# Designing a minibinder for a Vibrio ComEA protein

The target was a ComEA family DNA-binding protein from an unclassified Vibrio.

Target sequence, possibly a single domain: MTEHVLPMAGDKYEGIEITVNINTGTIEELSTLLLGVGEKKAQLIIDYRDEHGPFQSAEDLMQVKGIGPSTIEKNSKRIRL

Starting binder: HLEELLKYVNKEGEPIYIRIDKKGEVEAHAIIRRGKDYIILIVNTNSKKDFDILVKAFRREFKDWKIRPKQDGKNFYIITLKKRLKLQ

Co-folded model of the target and the binder:
């Protein structure tokens, strides 16, 4: 019997919210899961943490060029450390 | 499978549910993004049991996709699936 994956849009379910760890996230995870963050910004995030060490807070993302307060706000429930 | 998933690519990054139809017991949220020549599906769950079931199902149903499961913290599991689109 073939198992099927059936996507359903727009509903929340008990279990998990969409999140990404900004200290360990891959370029695919950062650029896919963070609103307003494409591949260029995702690479800048990775470059920053490789050079300066892990982020200590979500707000520390603003040290990355092109990431401002609105980006932090709209991703506030998605960002994990 | 690909054409069906393309229907759920959304421009606002809105999550969708992913279910395993076998018993309806396993659900996860996912985001589907289309790049220039690839599709990415990233799936989140907070259950090790569900994670293991999803990985097996994805490896069986999405054989041509690159699949990278990982644990991303206590009770945080991520499965990244990437498919290169063939351009003719």
């Amino acid at each position: 019997m073939t198992e099927h994956v059936l996507p359903m849009a727009g509903d929340k379910y008990e279990g998990i919210e969409i999140t990404v760890n900004i200290n360990t996230g891959t370029i695919e995870e950062l650029s896919t899961l963070l609103l307003g963050v494409g591949e260029k910004k995702a690479q800048l995030i990775i470059d920053y943490r490789d050079e300066h060490g892990p982020f200590q807070s979500a707000e520390d993302l603003m040290q990355v060029k092109g990431i401002g307060p609105s980006t932090i706000e709209k991703n506030s429930k998605r960002i994990r450390l | 499978h690909l054409e069906e998933l393309l229907k759920y690519v959304n421009k606002e990054g809105e999550p969708i549910y992913i279910r395993i139809d076998k018993k309806g017991e396993v659900e996860a949220h996912a985001i589907i993004r289309r790049g220039k020549d690839y599709i990415i599906l990233i799936v989140n769950t907070n259950s090790k049991k569900d994670f293991d079931i999803l990985v097996k199902a994805f490896r069986r149903e999405f054989k041509d996709w690159k699949i990278r499961p990982k644990q991303d913290g206590k009770n945080f599991y991520i499965i990244t699936l990437k498919k290169r689109l063939k351009l003719q």

Every structure and binding outcome here was computed, and nothing was measured.

## The binder's sheet and the target's acidic patches

The first step changed I to T at position 20 and E to Q at position 61. The binder's I20, in its first strand, had rested against target E3, which E61, in the second helix, only grazed. The pair lowered predicted affinity sharply relative to the starting design, which remained the current lead. No reliable bound arrangement emerged. Losing nonpolar surface at position 20 may have mattered, but the two changes could not be separated.

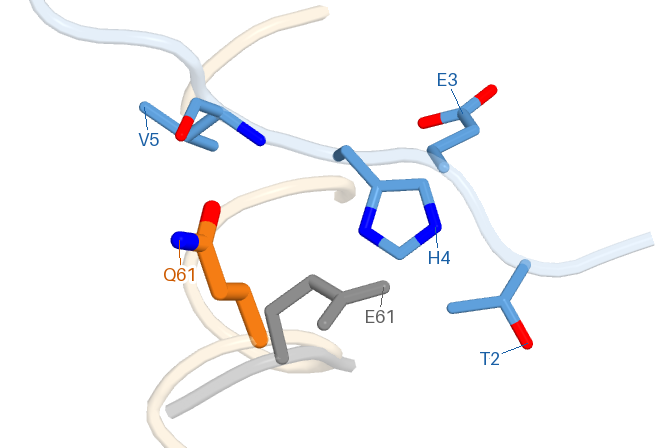
E to Q at position 61 near target T2, E3, H4 and V5, with the old side chain gray, the new one orange and target residues blue. The close-ups each come from a single predicted structure, whose polar contacts are dashed; the text goes by what most predictions agree on, which may be fewer bonds.

Next came D to S at position 72 and I to H at position 78, in the fourth and fifth strands. Binder D72 had hydrogen-bonded to target T24, and I78 had brushed target E29. This variant was flagged as probably far looser than the current lead, and it could not be placed on the target with confidence. Serine's shorter reach or histidine's polarity could have been responsible.

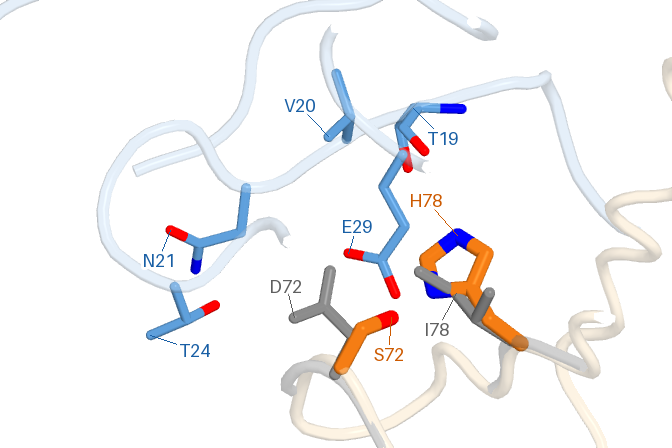
D to S at position 72 and I to H at position 78, with target T19, N21, T24 and E29.

The same two contacts were in play with D to G at position 72 and I to E at position 78. Predicted binding suffered heavily, again without a dependable model of the complex. Glycine offered no side chain to target T24, and glutamate may have been repelled by target E29.

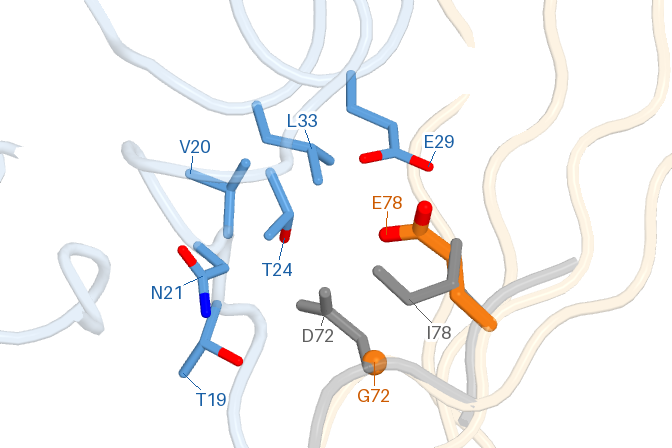
D to G at position 72 and I to E at position 78, with target T19, N21, T24, E29 and L33.

The following step changed I to W at position 40, where the third strand lay against target E28. This binder was predicted to hold the target much more loosely, and its placement was uncertain. Tryptophan was plausibly too bulky for a spot that accommodated isoleucine.

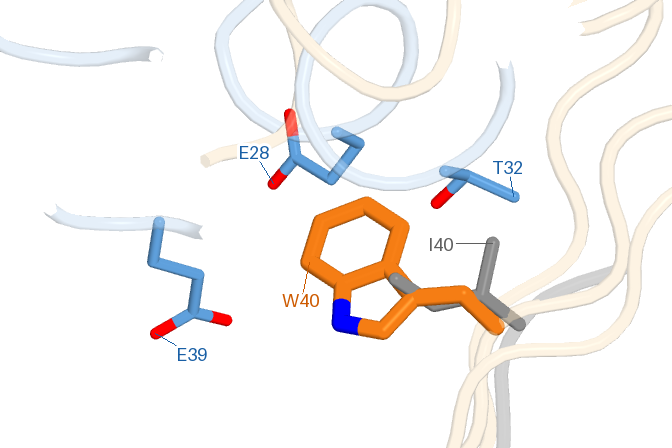
I to W at position 40, with target E28, T32 and E39.

## Around the target's N-terminal strand

Y to Q at position 17 came with I to Q at position 78. Binder Y17 had made a backbone hydrogen bond with target M8 and packed against target M8, D11 and Y13, while I78 had skimmed target E29. The pair lowered predicted affinity. Binder Q17 kept all but the D11 contact, and Q78 bonded to the backbone of target T19, but binder R33 lost its hydrogen bonds to target S31 and T32. The gains apparently failed to cover the losses.

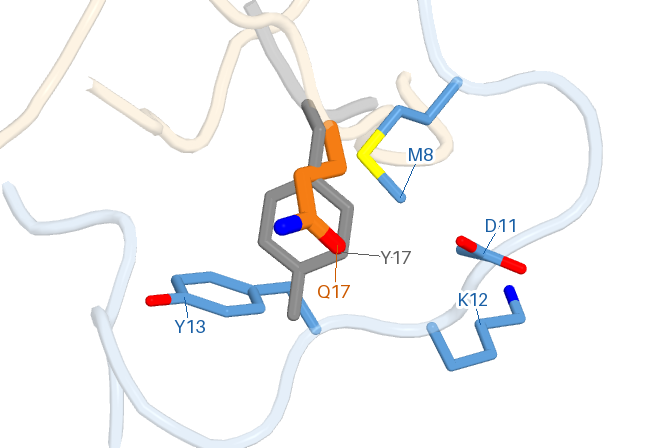
Y to Q at position 17, with target M8, D11, K12 and Y13.

In the first helix, Y to L at position 8 replaced a ring that had leaned on target P7. The variant was probably indistinguishable from the current lead in binding, and it was not kept. Leucine still reached the proline, suggesting that nonpolar contact mattered here more than tyrosine's ring or hydroxyl.

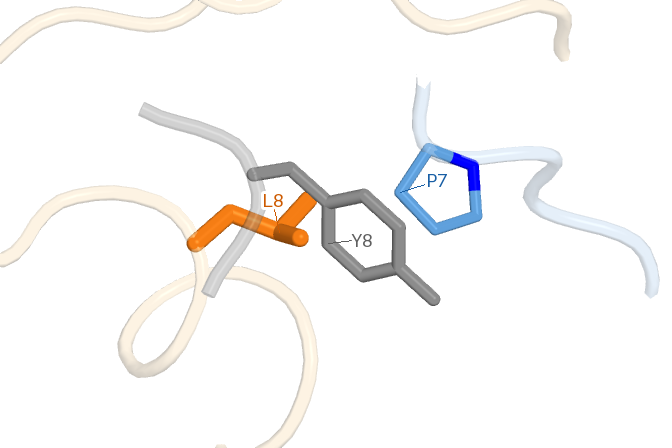
Y to L at position 8, with target P7.

One helical turn away came L to F at position 5, where leucine had only grazed target P7. Predicted binding improved, and this became the current lead. Binder F5 packed against both V5 and P7 of the target, while binder H1 gained a hydrogen bond to target H4 and binder E4 settled against P7. Although binder I18 lost contact with target V5, the larger ring seemed to cover this nonpolar stretch better.

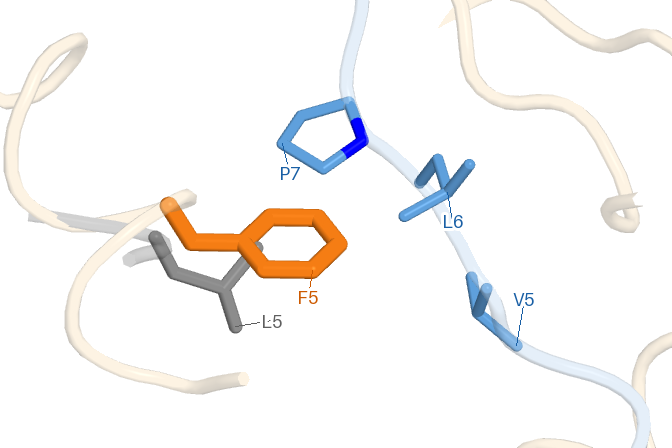
L to F at position 5, with target V5, L6 and P7.

## The patch around target I18 and the flanking contacts

The next step changed H to A at position 29, in the second strand. The histidine had touched target Y13, I16 and I18 and hydrogen-bonded to the backbone of I16. The variant was expected to bind far more loosely than the current lead, and no trustworthy complex was obtained. This particular design may have relied on the histidine's packing or its hydrogen bond.

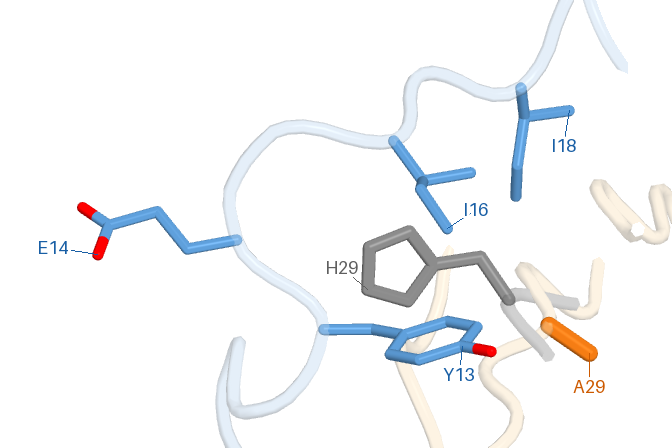
H to A at position 29, with target Y13, E14, I16 and I18.

I to L at position 40 and N to H at position 44 altered two third-strand residues that had rested on target E28 and I18, respectively. Together they cut predicted affinity steeply and left the binder's placement unresolved. Leucine branches differently from isoleucine and favors strands less, while histidine puts a rigid ring in place of an amide. Either could have spoiled the fit.

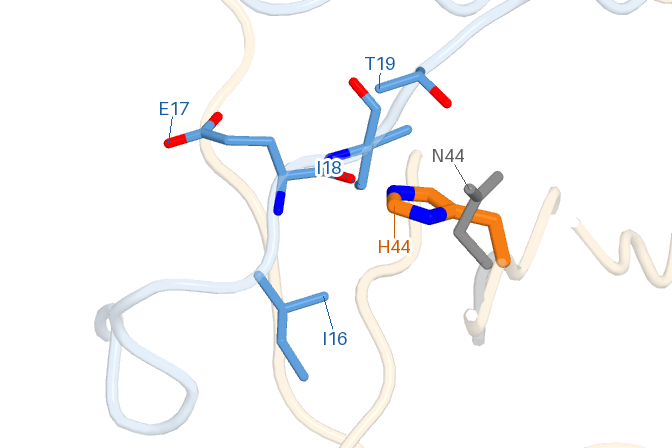
N to H at position 44, with target I16, E17, I18 and T19.

G to K at position 35 added a side chain in a loop that had made no lasting target contact. The result was probably looser than the current lead. Binder K35 hydrogen-bonded to target S31 and T32, but the binder shifted, and its H1 and E4 lost touch with target H4 and P7. The local gain seemed to come at the expense of the first helix's contacts.

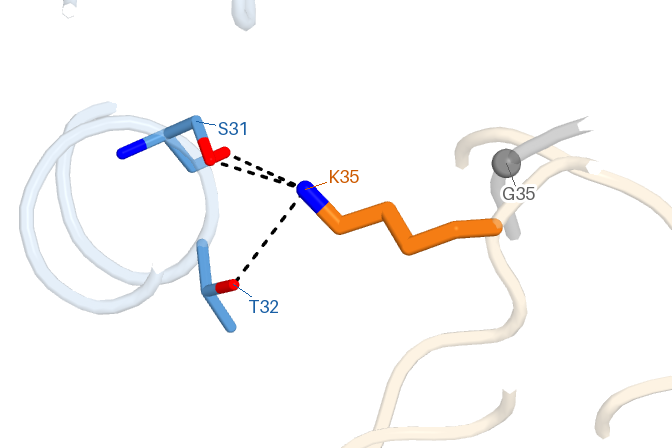
G to K at position 35, with target S31 and T32.

E to I at position 4 replaced a first-helix residue that had packed on target P7. Predicted binding suffered badly, with no convincing bound model. The contacts did not explain this, though isoleucine is less favorable in helices than glutamate.

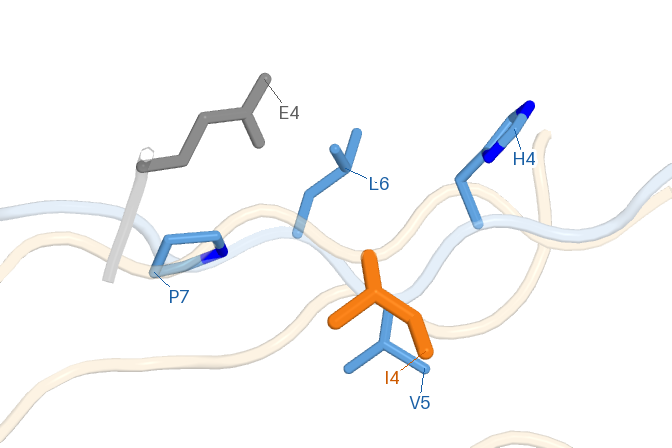
E to I at position 4, with target H4, V5, L6 and P7.

G to K at position 35 then returned alongside N to Q at position 44. Binder G35 had lacked a steady partner, and N44 had lain against target I18. This binder was predicted to grip more tightly and became the current lead, carrying both changes forward. Its K35 bonded to the backbone of target S31, while Q44 kept the I18 contact and added a hydrogen bond to the backbone of target T19. Since the lysine alone had hurt, glutamine made the difference in this pairing, perhaps through its extra reach. It was never tried by itself.

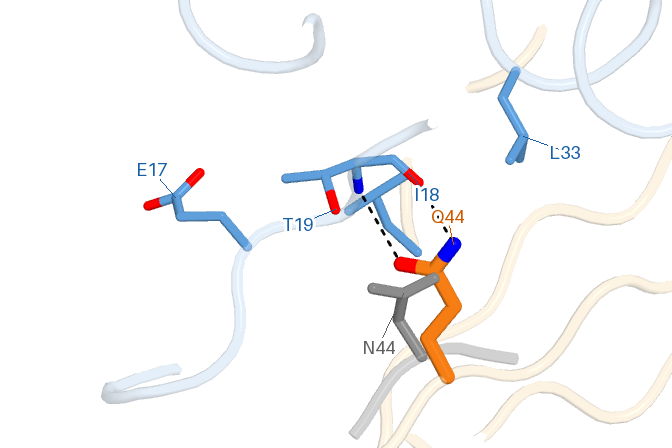
N to Q at position 44, with target E17, I18, T19 and L33.

## The edges of the interface

L to Q at position 54 was paired with K to R at position 82. Binder L54, in the second helix, had brushed target V5, and K82, in the fifth strand, had formed a salt bridge with target E28. The pair greatly lowered predicted affinity. Arginine kept the bridge, but Q54 made no steady contact, and binder E4 and Y8 lost their hold on target P7. A polar residue at position 54 may have unsettled the binder's packing, though neither change was isolated.

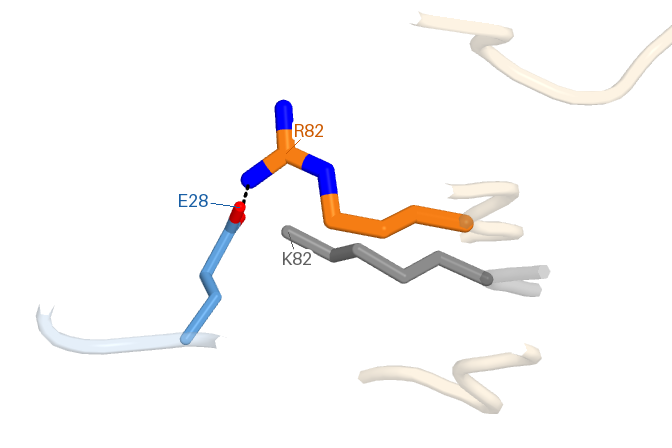
K to R at position 82, with target E28.

Next were P to F at position 15 and D to T at position 72. Binder P15, in the loop before the first strand, had packed on target I18. Binder D72 had by then formed a salt bridge with target R80, while sitting near the like-charged target E29. The variant was flagged as probably much looser. Its F15 found no stable partner, T72 merely grazed target N21 and R80, and binder D21 lost its backbone bond to target H4. Any relief of repulsion was apparently outweighed.

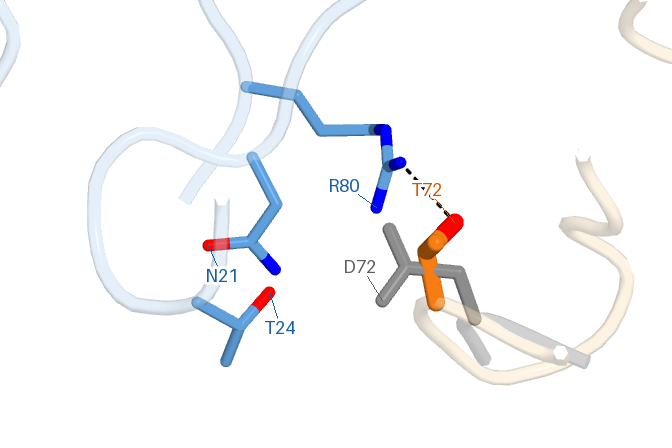
D to T at position 72, with target N21, T24 and R80.

P to G at position 15 then replaced the proline on target I18 with no accompanying change. Predicted binding suffered. Glycine only brushed target G10, and binder F5 lost contact with target V5 and L6. As neither phenylalanine nor glycine had kept the I18 contact, proline's ring may have both supplied it and shaped the loop.

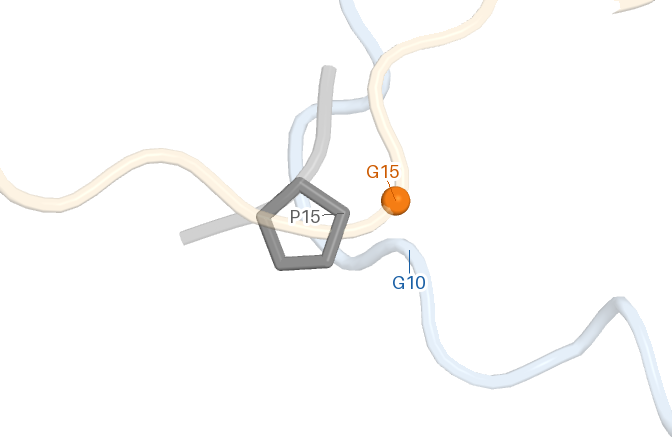
P to G at position 15, with target G10.

K to E at position 22 came with H to A at position 29. Binder K22, in a loop, had lightly touched target M1, and H29 had packed against target Y13, I16 and I18. This binder was expected to bind more tightly, and it became the current lead with both changes. Its A29 still touched the two target isoleucines, while E22 had no steady partner. The contacts did not explain the gain. The same alanine had fared very poorly before, so its effect seemed to depend on the residues at positions 22, 35 or 44.

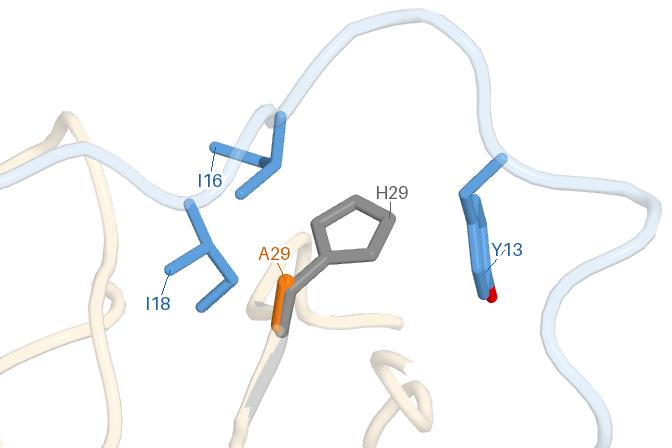
H to A at position 29, with target Y13, I16 and I18.

I to W at position 16 enlarged a first-strand residue that had skimmed target P7 and M8. The change lowered predicted affinity. Tryptophan made no lasting contact, binder E4 and F5 left target P7, and binder Y17 lost its backbone bond to target M8. The bulky ring may have disturbed the strand pairing.

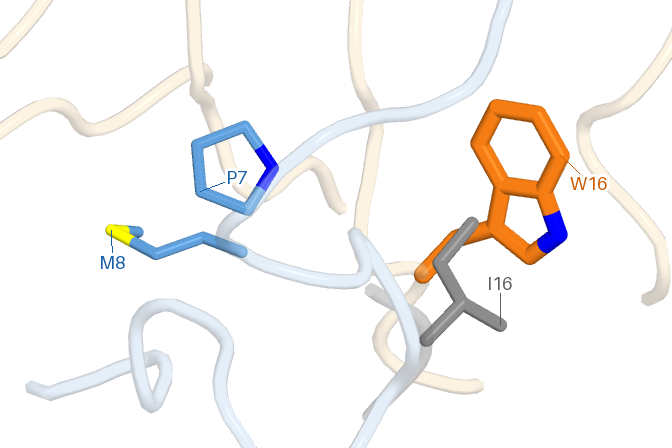
I to W at position 16, with target P7 and M8.

## The whole interface

The best design carried L to F at position 5, K to E at position 22, H to A at position 29, G to K at position 35 and N to Q at position 44. It was predicted to bind far better than the starting design, with a confidently modelled interface.

Final binder: HLEEFLKYVNKEGEPIYIRIDEKGEVEAAAIIRRKKDYIILIVQTNSKKDFDILVKAFRREFKDWKIRPKQDGKNFYIITLKKRLKLQ

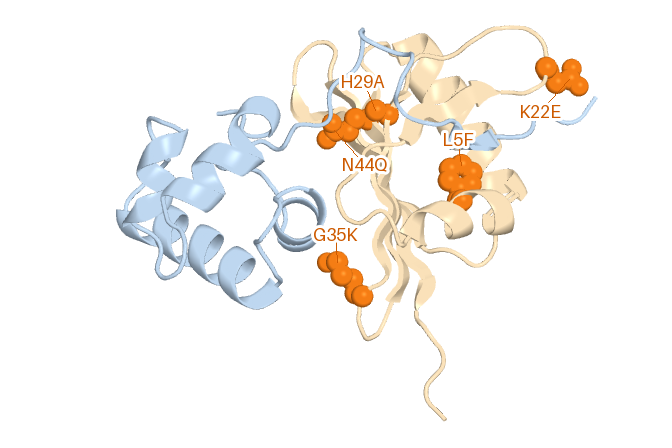
The final complex, with the target pale blue, the binder pale orange and side chains that differ from the start as orange spheres.

The predictions favored a binder that paired with the target's N-terminal strand, through backbone bonds from binder Y17, R19 and D21 to target M8, L6 and H4. Beside that pairing, they favored phenylalanine at binder position 5 over target V5 and P7, glutamate at position 4, and either tyrosine or leucine at position 8.

Around target I18, they favored proline at binder position 15 and, alongside K35, a glutamine at position 44 that reached the backbone of target T19. Alanine suited position 29 only in the later context. Binder I31, I40 and I42 supplied nonpolar packing across target I18, E28, E29, T32 and L33. Binder K70, K82 and D72 met the opposite charges of target E29, E28 and R80, although their individual contributions were never isolated.

The predictions disfavored tryptophan at binder positions 16 and 40, isoleucine at position 4, glycine at position 15, and every paired change that removed D72. New contacts elsewhere did not appear to compensate for a weaker modelled hold on the target's N-terminal strand.